Q: The target is protein YrdA from Spirochaetales: MIAGYNGTQPTIGRHCYVAPTADIIGDAKLGDGVGIWFHATLRADVNSITIGEQTNIQDNCVLHVTKAQALAVGKRCTIGHGAILHACTIEDDCLIGMGSIVLDGSHIGTQCLVGAGSVVPPNKTYPPHSLIIGSPARAIRQLTEEELLHMKQNTLEYWHFGVDLCEGRQTIG

The starting antibody Fv, numbered sequentially along each chain, is: VH: QVQLQESGPGLVKPSETLSLTCTVSGFSVEISMIHWVRQAPGKGLEWLGVISGLGIDIYNTPFTSRLTISVDTSKNQFSLKLSSVTAADTAVYYCARFRRRVLDHWGQGTLVTVSS VL: EIVLTQSPDFQSVTPKEKVTITCRASQSVGNRLHWYQQKPDQSPKLLIKHANTLESGIPSRFSGSGSGTDFTLTINSLEAEDAATYYCQQSKLMLATFGQGTKLEIK

Folding the sequences together gives this model.
Amino acid sequence: MIAGYNGTQPTIGRHCYVAPTADIIGDAKLGDGVGIWFHATLRADVNSITIGEQTNIQDNCVLHVTKAQALAVGKRCTIGHGAILHACTIEDDCLIGMGSIVLDGSHIGTQCLVGAGSVVPPNKTYPPHSLIIGSPARAIRQLTEEELLHMKQNTLEYWHFGVDLCEGRQTIG
Amino acid sequence: QVQLQESGPGLVKPSETLSLTCTVSGFSVEISMIHWVRQAPGKGLEWLGVISGLGIDIYNTPFTSRLTISVDTSKNQFSLKLSSVTAADTAVYYCARFRRRVLDHWGQGTLVTVSS
Amino acid sequence: EIVLTQSPDFQSVTPKEKVTITCRASQSVGNRLHWYQQKPDQSPKLLIKHANTLESGIPSRFSGSGSGTDFTLTINSLEAEDAATYYCQQSKLMLATFGQGTKLEIK
Repeated sequence: MIAGYNGTQPTIGRHCYVAPTADIIGDAKLGDGVGIWFHATLRADVNSITIGEQTNIQDNCVLHVTKAQALAVGKRCTIGHGAILHACTIEDDCLIGMGSIVLDGSHIGTQCLVGAGSVVPPNKTYPPHSLIIGSPARAIRQLTEEELLHMKQNTLEYWHFGVDLCEGRQTIG
Repeated sequence: QVQLQESGPGLVKPSETLSLTCTVSGFSVEISMIHWVRQAPGKGLEWLGVISGLGIDIYNTPFTSRLTISVDTSKNQFSLKLSSVTAADTAVYYCARFRRRVLDHWGQGTLVTVSS
Repeated sequence: EIVLTQSPDFQSVTPKEKVTITCRASQSVGNRLHWYQQKPDQSPKLLIKHANTLESGIPSRFSGSGSGTDFTLTINSLEAEDAATYYCQQSKLMLATFGQGTKLEIK
């Protein structure tokens, strides 16, 4: 369901794939080529959600805000299955591992990998190129060039699949 | 109706930058991916890199320091720049459309000769 | 990185013969292996996609088989126009790789 909240409608860029079972509510701004997969919920009721171009929000993700803090996800990110993003900032080119939780006021720098199942505590800032793992999550090292390439390949694969679905070049059903 | 056409200078001097364009028609640039592939005379196909219509680019490892691939959606063009060229960069250069995980359409290719 | 090794490098064949070309991947690519034909002085042309699916407009004498690491291109009853170089290519990774090529000549 794509719906407004108190007169504010979602803005969906060109060539986005939005799954039929996704919910996008209120002040959600999606750049071009964004993918929102099955059962993802973006609830921008009390503040804004911004998703940069070519980012994919995978199945069962929950994205929400507070009155004080918006949620911003940069360009070319992968937000893995079942991730929970709450009032945080994720810069460009990140991979947020499946089942991870990223809490209020946290700031993930460019080209970071948050390991699957990690819990990023509130108000923590992580430098670019970090491998971030744990509960509570810590930056344990910098990513290698091979890891950064793999993350970029994953984003490109999801974008390609989403565009195929959006343009009817591939179908479900 | 899908068409890709490479164009470029034909002759480039050693140490200079090779610049090519791939002009496309019959499909939307913004939702497309193209690969650049080259072929030295009498040799096999060598993959150079890929770019999406919105600018995600991936380069073959030996070329990461010299190669730039870009896209201009308003002109229906993809571009390739290869710096610091040598005679080893003499090749026919192709652009090819990537769709449903295959390179389904290729340009005619353009020969670039690196010679003093 | 996924390396593709073709065999043979070169084969001289008589028209009407059956020709088999192999491609071996250094790691599994599932069915993400494709075959291209390149005739002299022409660009490559897609023949077979996803290991065994014939591209539209390609003659039925061409077929593909295999999965994982071992793949085969077969030309049943070779015709003179099939004189070309054949390449396999993997798309399991967006960092694509090609086999070294197999040149077929008619004699």

A: None of these binders has been made or tested, so every structure and binding effect is a prediction.

Q: In the first trial, is binding gained or reduced by changing VH isoleucine 56 to leucine?

A: Gained, the predictions say, so this becomes the working design. Both side chains lie against target Arg76, Lys152 and Leu156, but leucine trades target Gln54 for the helical Thr155. VL Leu93 also meets target Gln153. Branching farther from the backbone may fit this helix better.

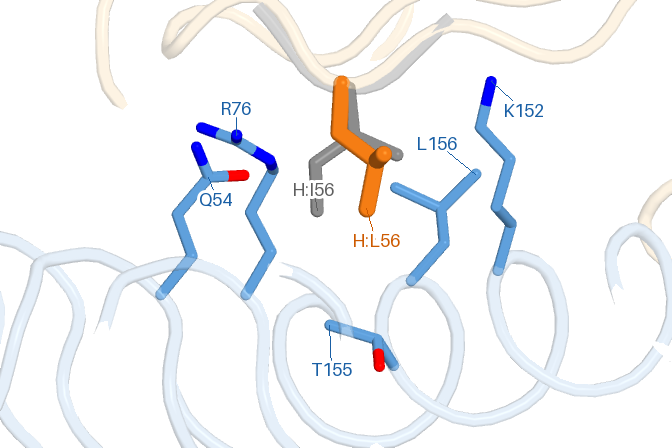
VH isoleucine 56 to leucine, old side chain gray and new orange, with target Gln54, Arg76, Lys152, Thr155 and Leu156 in blue. Throughout, dashed lines are the polar contacts of just the one model drawn; the description keeps to bonds found in a majority of the models.

Q: Do VH glutamate 30 to valine and VL methionine 94 to arginine together push affinity up or down?

A: Far down, as modelled, and both are dropped. VH Val30 touches target His15 but lacks glutamate's hydrogen bond to it and salt bridge to Arg14. VL Arg94 only grazes target Gln153, whereas methionine lies across Gln153, Leu156, Glu157 and His160. Other contacts go too, and either change could be responsible.

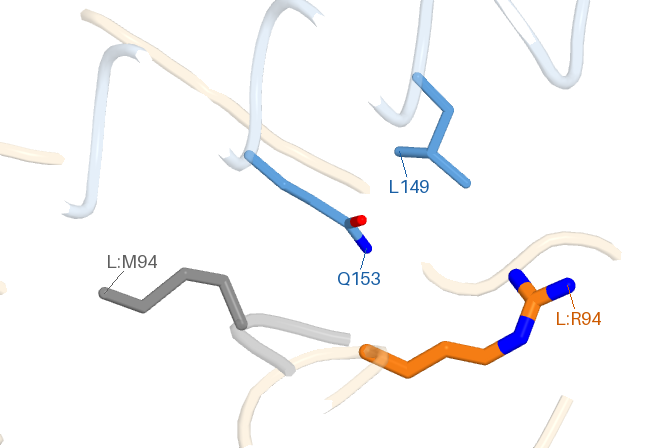
VL methionine 94 to arginine near target Leu149 and Gln153, with the old binder overlaid on the new pose.

Q: Is binding preserved with VH phenylalanine 98 to valine plus VL leucine 93 to asparagine?

A: Preserved and improved in the prediction, so both carry forward. VH Val98 keeps little of phenylalanine's contact with target His160, and VL Asn93 little of leucine's with target Gln153. Backbone hydrogen bonds from VL Met94 and Leu95 to that glutamine also disappear. These contacts don't explain the gain.

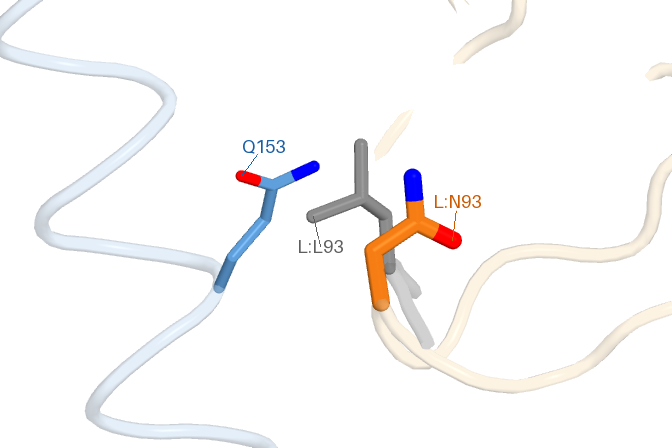
VL leucine 93 to asparagine beside target Gln153.

Q: Would VH serine 52 to asparagine bind any differently from the working design?

A: Yes, it is expected to bind more strongly, and it is kept. Asparagine retains serine's hydrogen bond to target Gln54 and contact with Trp159, and adds Leu156. The longer polar side chain probably fills the space better, although VH Leu56 loses touch with target Lys152.

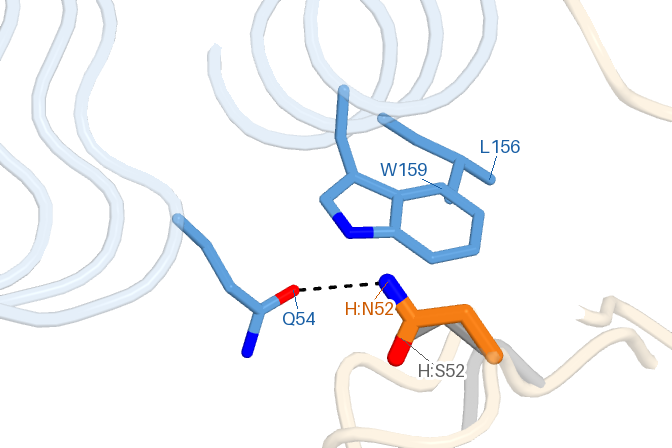
VH serine 52 to asparagine among target Gln54, Leu156 and Trp159.

Q: Is VH isoleucine 31 to tryptophan, with VH leucine 56 to arginine, deleterious?

A: Yes, it is computed to be, so the working design stands. VH Trp31 gains a hydrogen bond to target His15 and swaps Glu167 for Cys166. VH Arg56 forms a salt bridge with target Asp93, but leaves Thr155 and sits near the positive Arg76 and Lys152. Repulsion or the ring's bulk could be the cost.

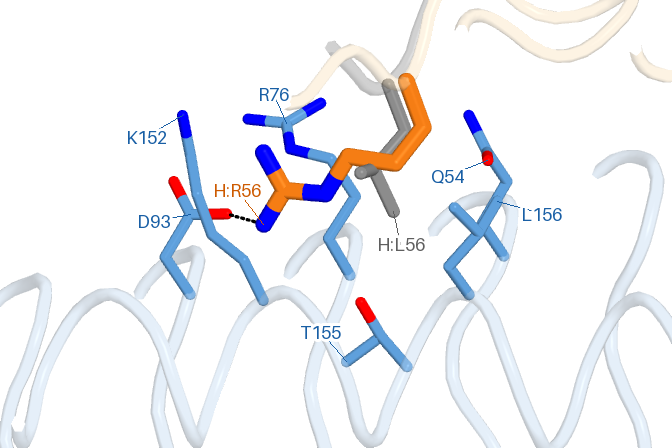
VH leucine 56 to arginine with target Arg76, Asp93, Lys152, Thr155 and Leu156.

Q: Would VH arginine 100 to tyrosine hurt how the antibody sticks?

A: No, the predictions show no real effect, and arginine stays. It only skims target His160 and Asp164, while tyrosine rests on target Arg169 and hydrogen-bonds to its backbone. The added contact brings no evident benefit.

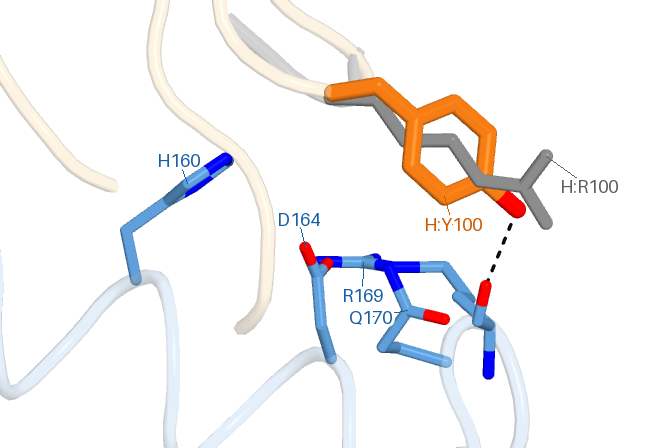
VH arginine 100 to tyrosine near target His160, Asp164 and Arg169.

Q: Is binding gained or reduced with VH serine 32 to valine and VH leucine 54 to histidine?

A: Reduced, as modelled, so neither is kept. VH residue 32 hardly reaches target Trp159 either way. VH His54 touches target Gln54 and Trp159, but loses leucine's contact with Asp32 and its backbone hydrogen bond to Gln54. A poorer fit against those target loops is plausible, though histidine isn't tried alone.

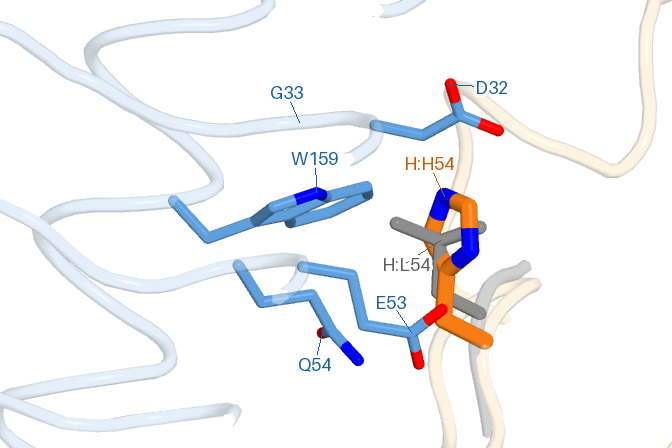
VH leucine 54 to histidine with target Asp32, Gln54 and Trp159.

Q: Does VH methionine 33 to glutamine move affinity up or down?

A: Neither direction, it seems from the prediction, and methionine remains. Its packing against target Leu156 and His160 fades with glutamine, while VH Ile58 picks up target Leu156, perhaps compensating.

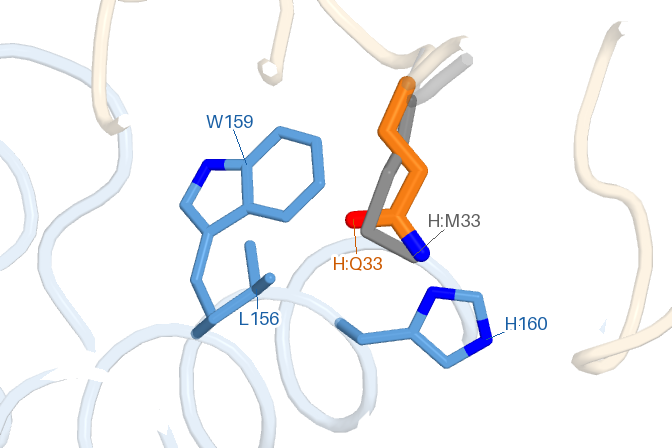
VH methionine 33 to glutamine beside target Leu156, Trp159 and His160.

Q: Is binding preserved in the VH aspartate 57 to threonine variant?

A: Yes, predicted binding is essentially preserved, and the change isn't adopted. The salt bridge to target Lys152 goes, while the backbone hydrogen bond to it survives. That suggests the charge pair adds little.

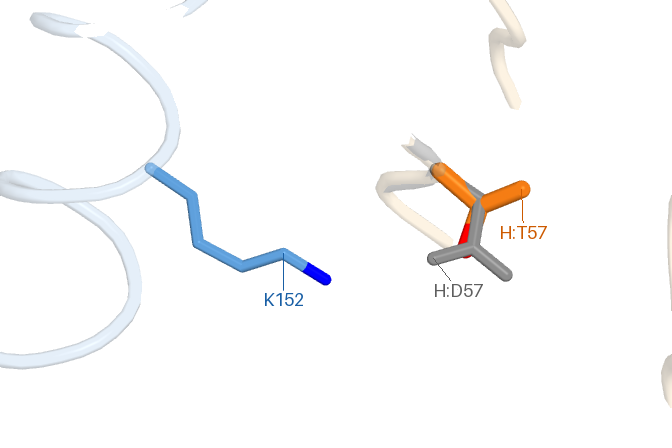
VH aspartate 57 to threonine next to target Lys152.

Q: Would VH asparagine 52 to leucine leave the antibody binding any differently?

A: Yes, far more weakly by prediction, so asparagine stays. Leucine still lies against target Leu156 and Trp159, but its side chain cannot hydrogen-bond to target Gln54, and VH Leu54 loses its backbone bond there too. Serine and asparagine both supply a polar group, which appears to be what this spot needs.

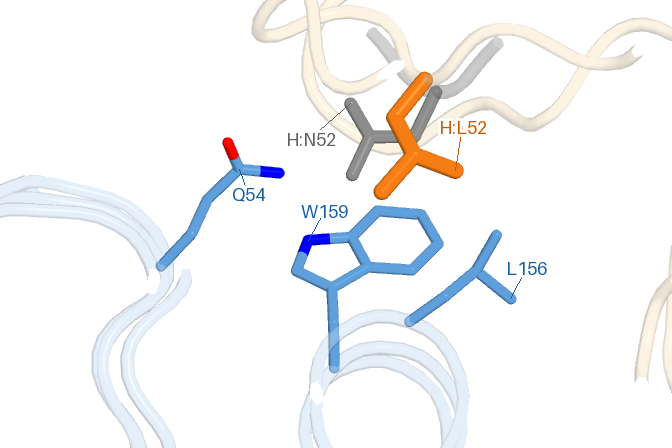
VH asparagine 52 to leucine among target Gln54, Leu156 and Trp159.

Q: Are VH leucine 54 to glutamine and VH isoleucine 58 to glutamate deleterious together?

A: Yes, modelled binding is weaker, and both are set aside. The new glutamine adds hydrogen bonds to target Trp159 and the backbone of Asp32. VH Glu58 forms a salt bridge with target Lys152 and trades Gln153 for Leu149. However, VH Leu56 leaves target Arg76, and VL Met94 leaves target Leu156. The polar gains may not repay the lost packing and the cost of shedding water.

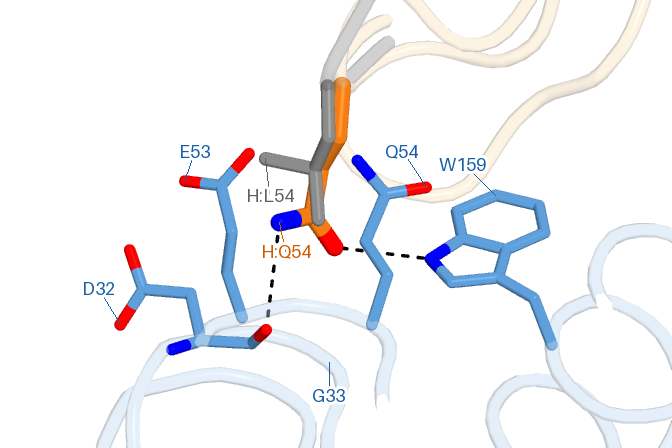
VH leucine 54 to glutamine with target Asp32, Gln54 and Trp159.

Q: Would VH isoleucine 31 to threonine, plus VH leucine 56 back to isoleucine, hurt binding?

A: No real effect is predicted, and the working design holds. VH Thr31 gives up target Val163 but hydrogen-bonds to Arg169. VH Ile56 regains target Gln54 and Lys152 and loses Thr155. Since leucine is favored in the first trial, threonine may be offsetting the reversal.

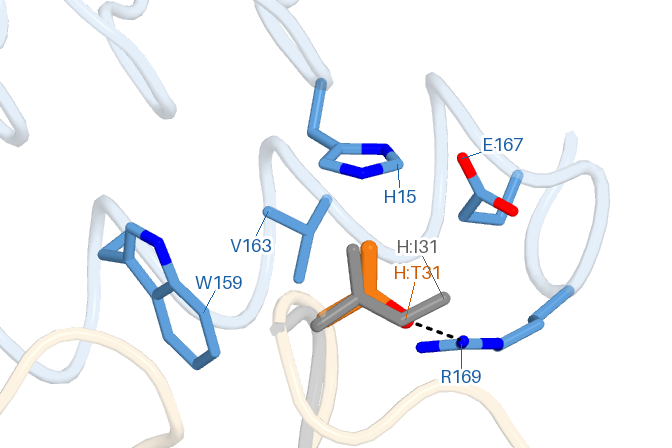
VH isoleucine 31 to threonine near target His15, Val163, Glu167 and Arg169.

Q: Is binding gained or reduced with VH isoleucine 58 to tryptophan?

A: Greatly reduced in the prediction, so isoleucine remains. Tryptophan keeps target Gln153 but exchanges Lys152 for Leu149. VL Met94 also loses target Leu156, and VL Leu95 loses target Gln153, suggesting that the large ring unsettles the neighboring VL loop.

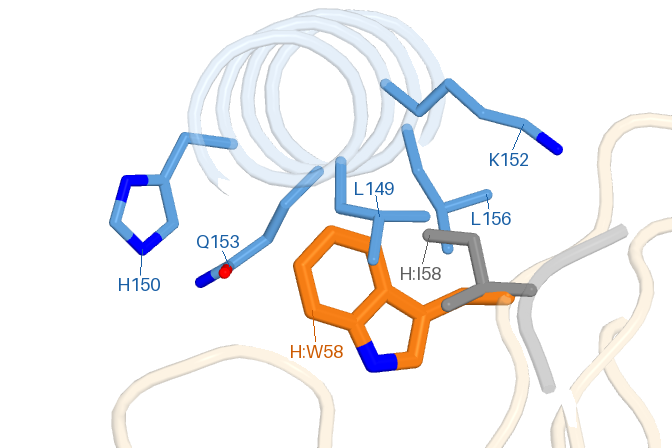
VH isoleucine 58 to tryptophan with target Leu149, Lys152, Gln153 and Leu156.

Q: Does VH aspartate 57 to lysine push affinity up or down?

A: Neither way, as computed, and aspartate stays. Lysine loses the salt bridge to target Lys152 but keeps the backbone hydrogen bond, while VH Ile58 gains target Leu149. As with threonine, the side chain's charge seems unimportant.

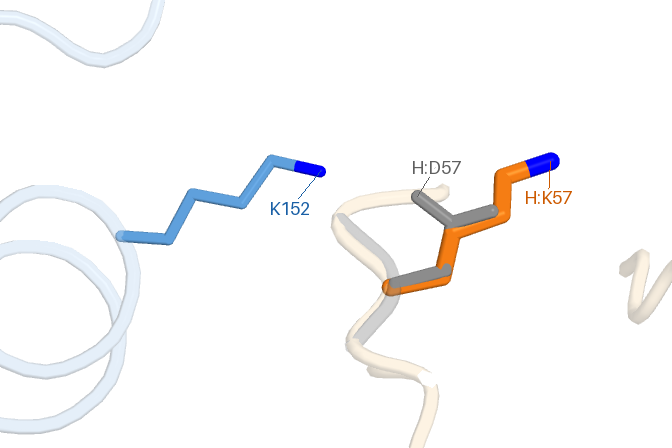
VH aspartate 57 to lysine next to target Lys152.

Q: Which design is best overall?

A: The one combining VH serine 52 to asparagine, VH isoleucine 56 to leucine, VH phenylalanine 98 to valine and VL leucine 93 to asparagine. It is predicted to bind far better than the start, with a confidently modelled interface.

Its sequence is: VH: QVQLQESGPGLVKPSETLSLTCTVSGFSVEISMIHWVRQAPGKGLEWLGVINGLGLDIYNTPFTSRLTISVDTSKNQFSLKLSSVTAADTAVYYCARVRRRVLDHWGQGTLVTVSS VL: EIVLTQSPDFQSVTPKEKVTITCRASQSVGNRLHWYQQKPDQSPKLLIKHANTLESGIPSRFSGSGSGTDFTLTINSLEAEDAATYYCQQSKNMLATFGQGTKLEIK

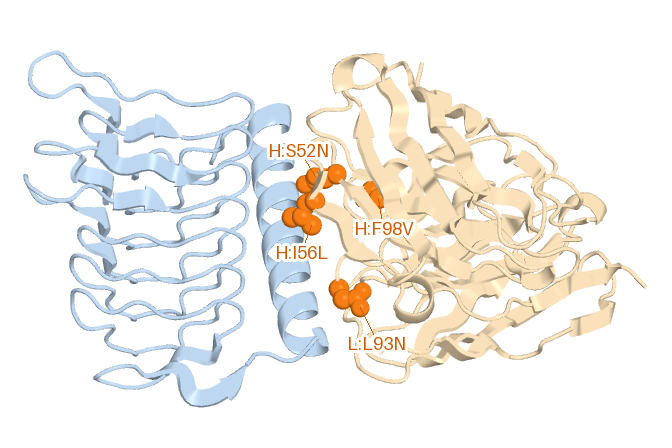
The whole final complex, target pale blue and binder pale orange, with side chains that differ from the start as orange spheres.

Q: What does this target want from a binder?

A: The predictions favor medium-sized hydrophobic side chains along the target's helical face from Lys152 to His160: VH Leu56, VH Ile58 and VL Met94. Beside these, they favor hydrogen bonds to target Gln54 from a compact polar residue at VH 52, preferably asparagine, and from the backbone of VH Leu54. VH Glu30 pairs with target Arg14, though its value, like that of VH Leu54 and VL Met94, is inferred only from paired changes. VH Val98 and VL Asn93 are likewise favored only as a pair, while VH 33, 57 and 100 tolerate the replacements tried.

The predictions argue most clearly against a nonpolar side chain at VH 52 and a bulky ring at VH 58. Less certainly, they disfavor charge at VH 56, VH 58 or VL 94, even where it creates a salt bridge.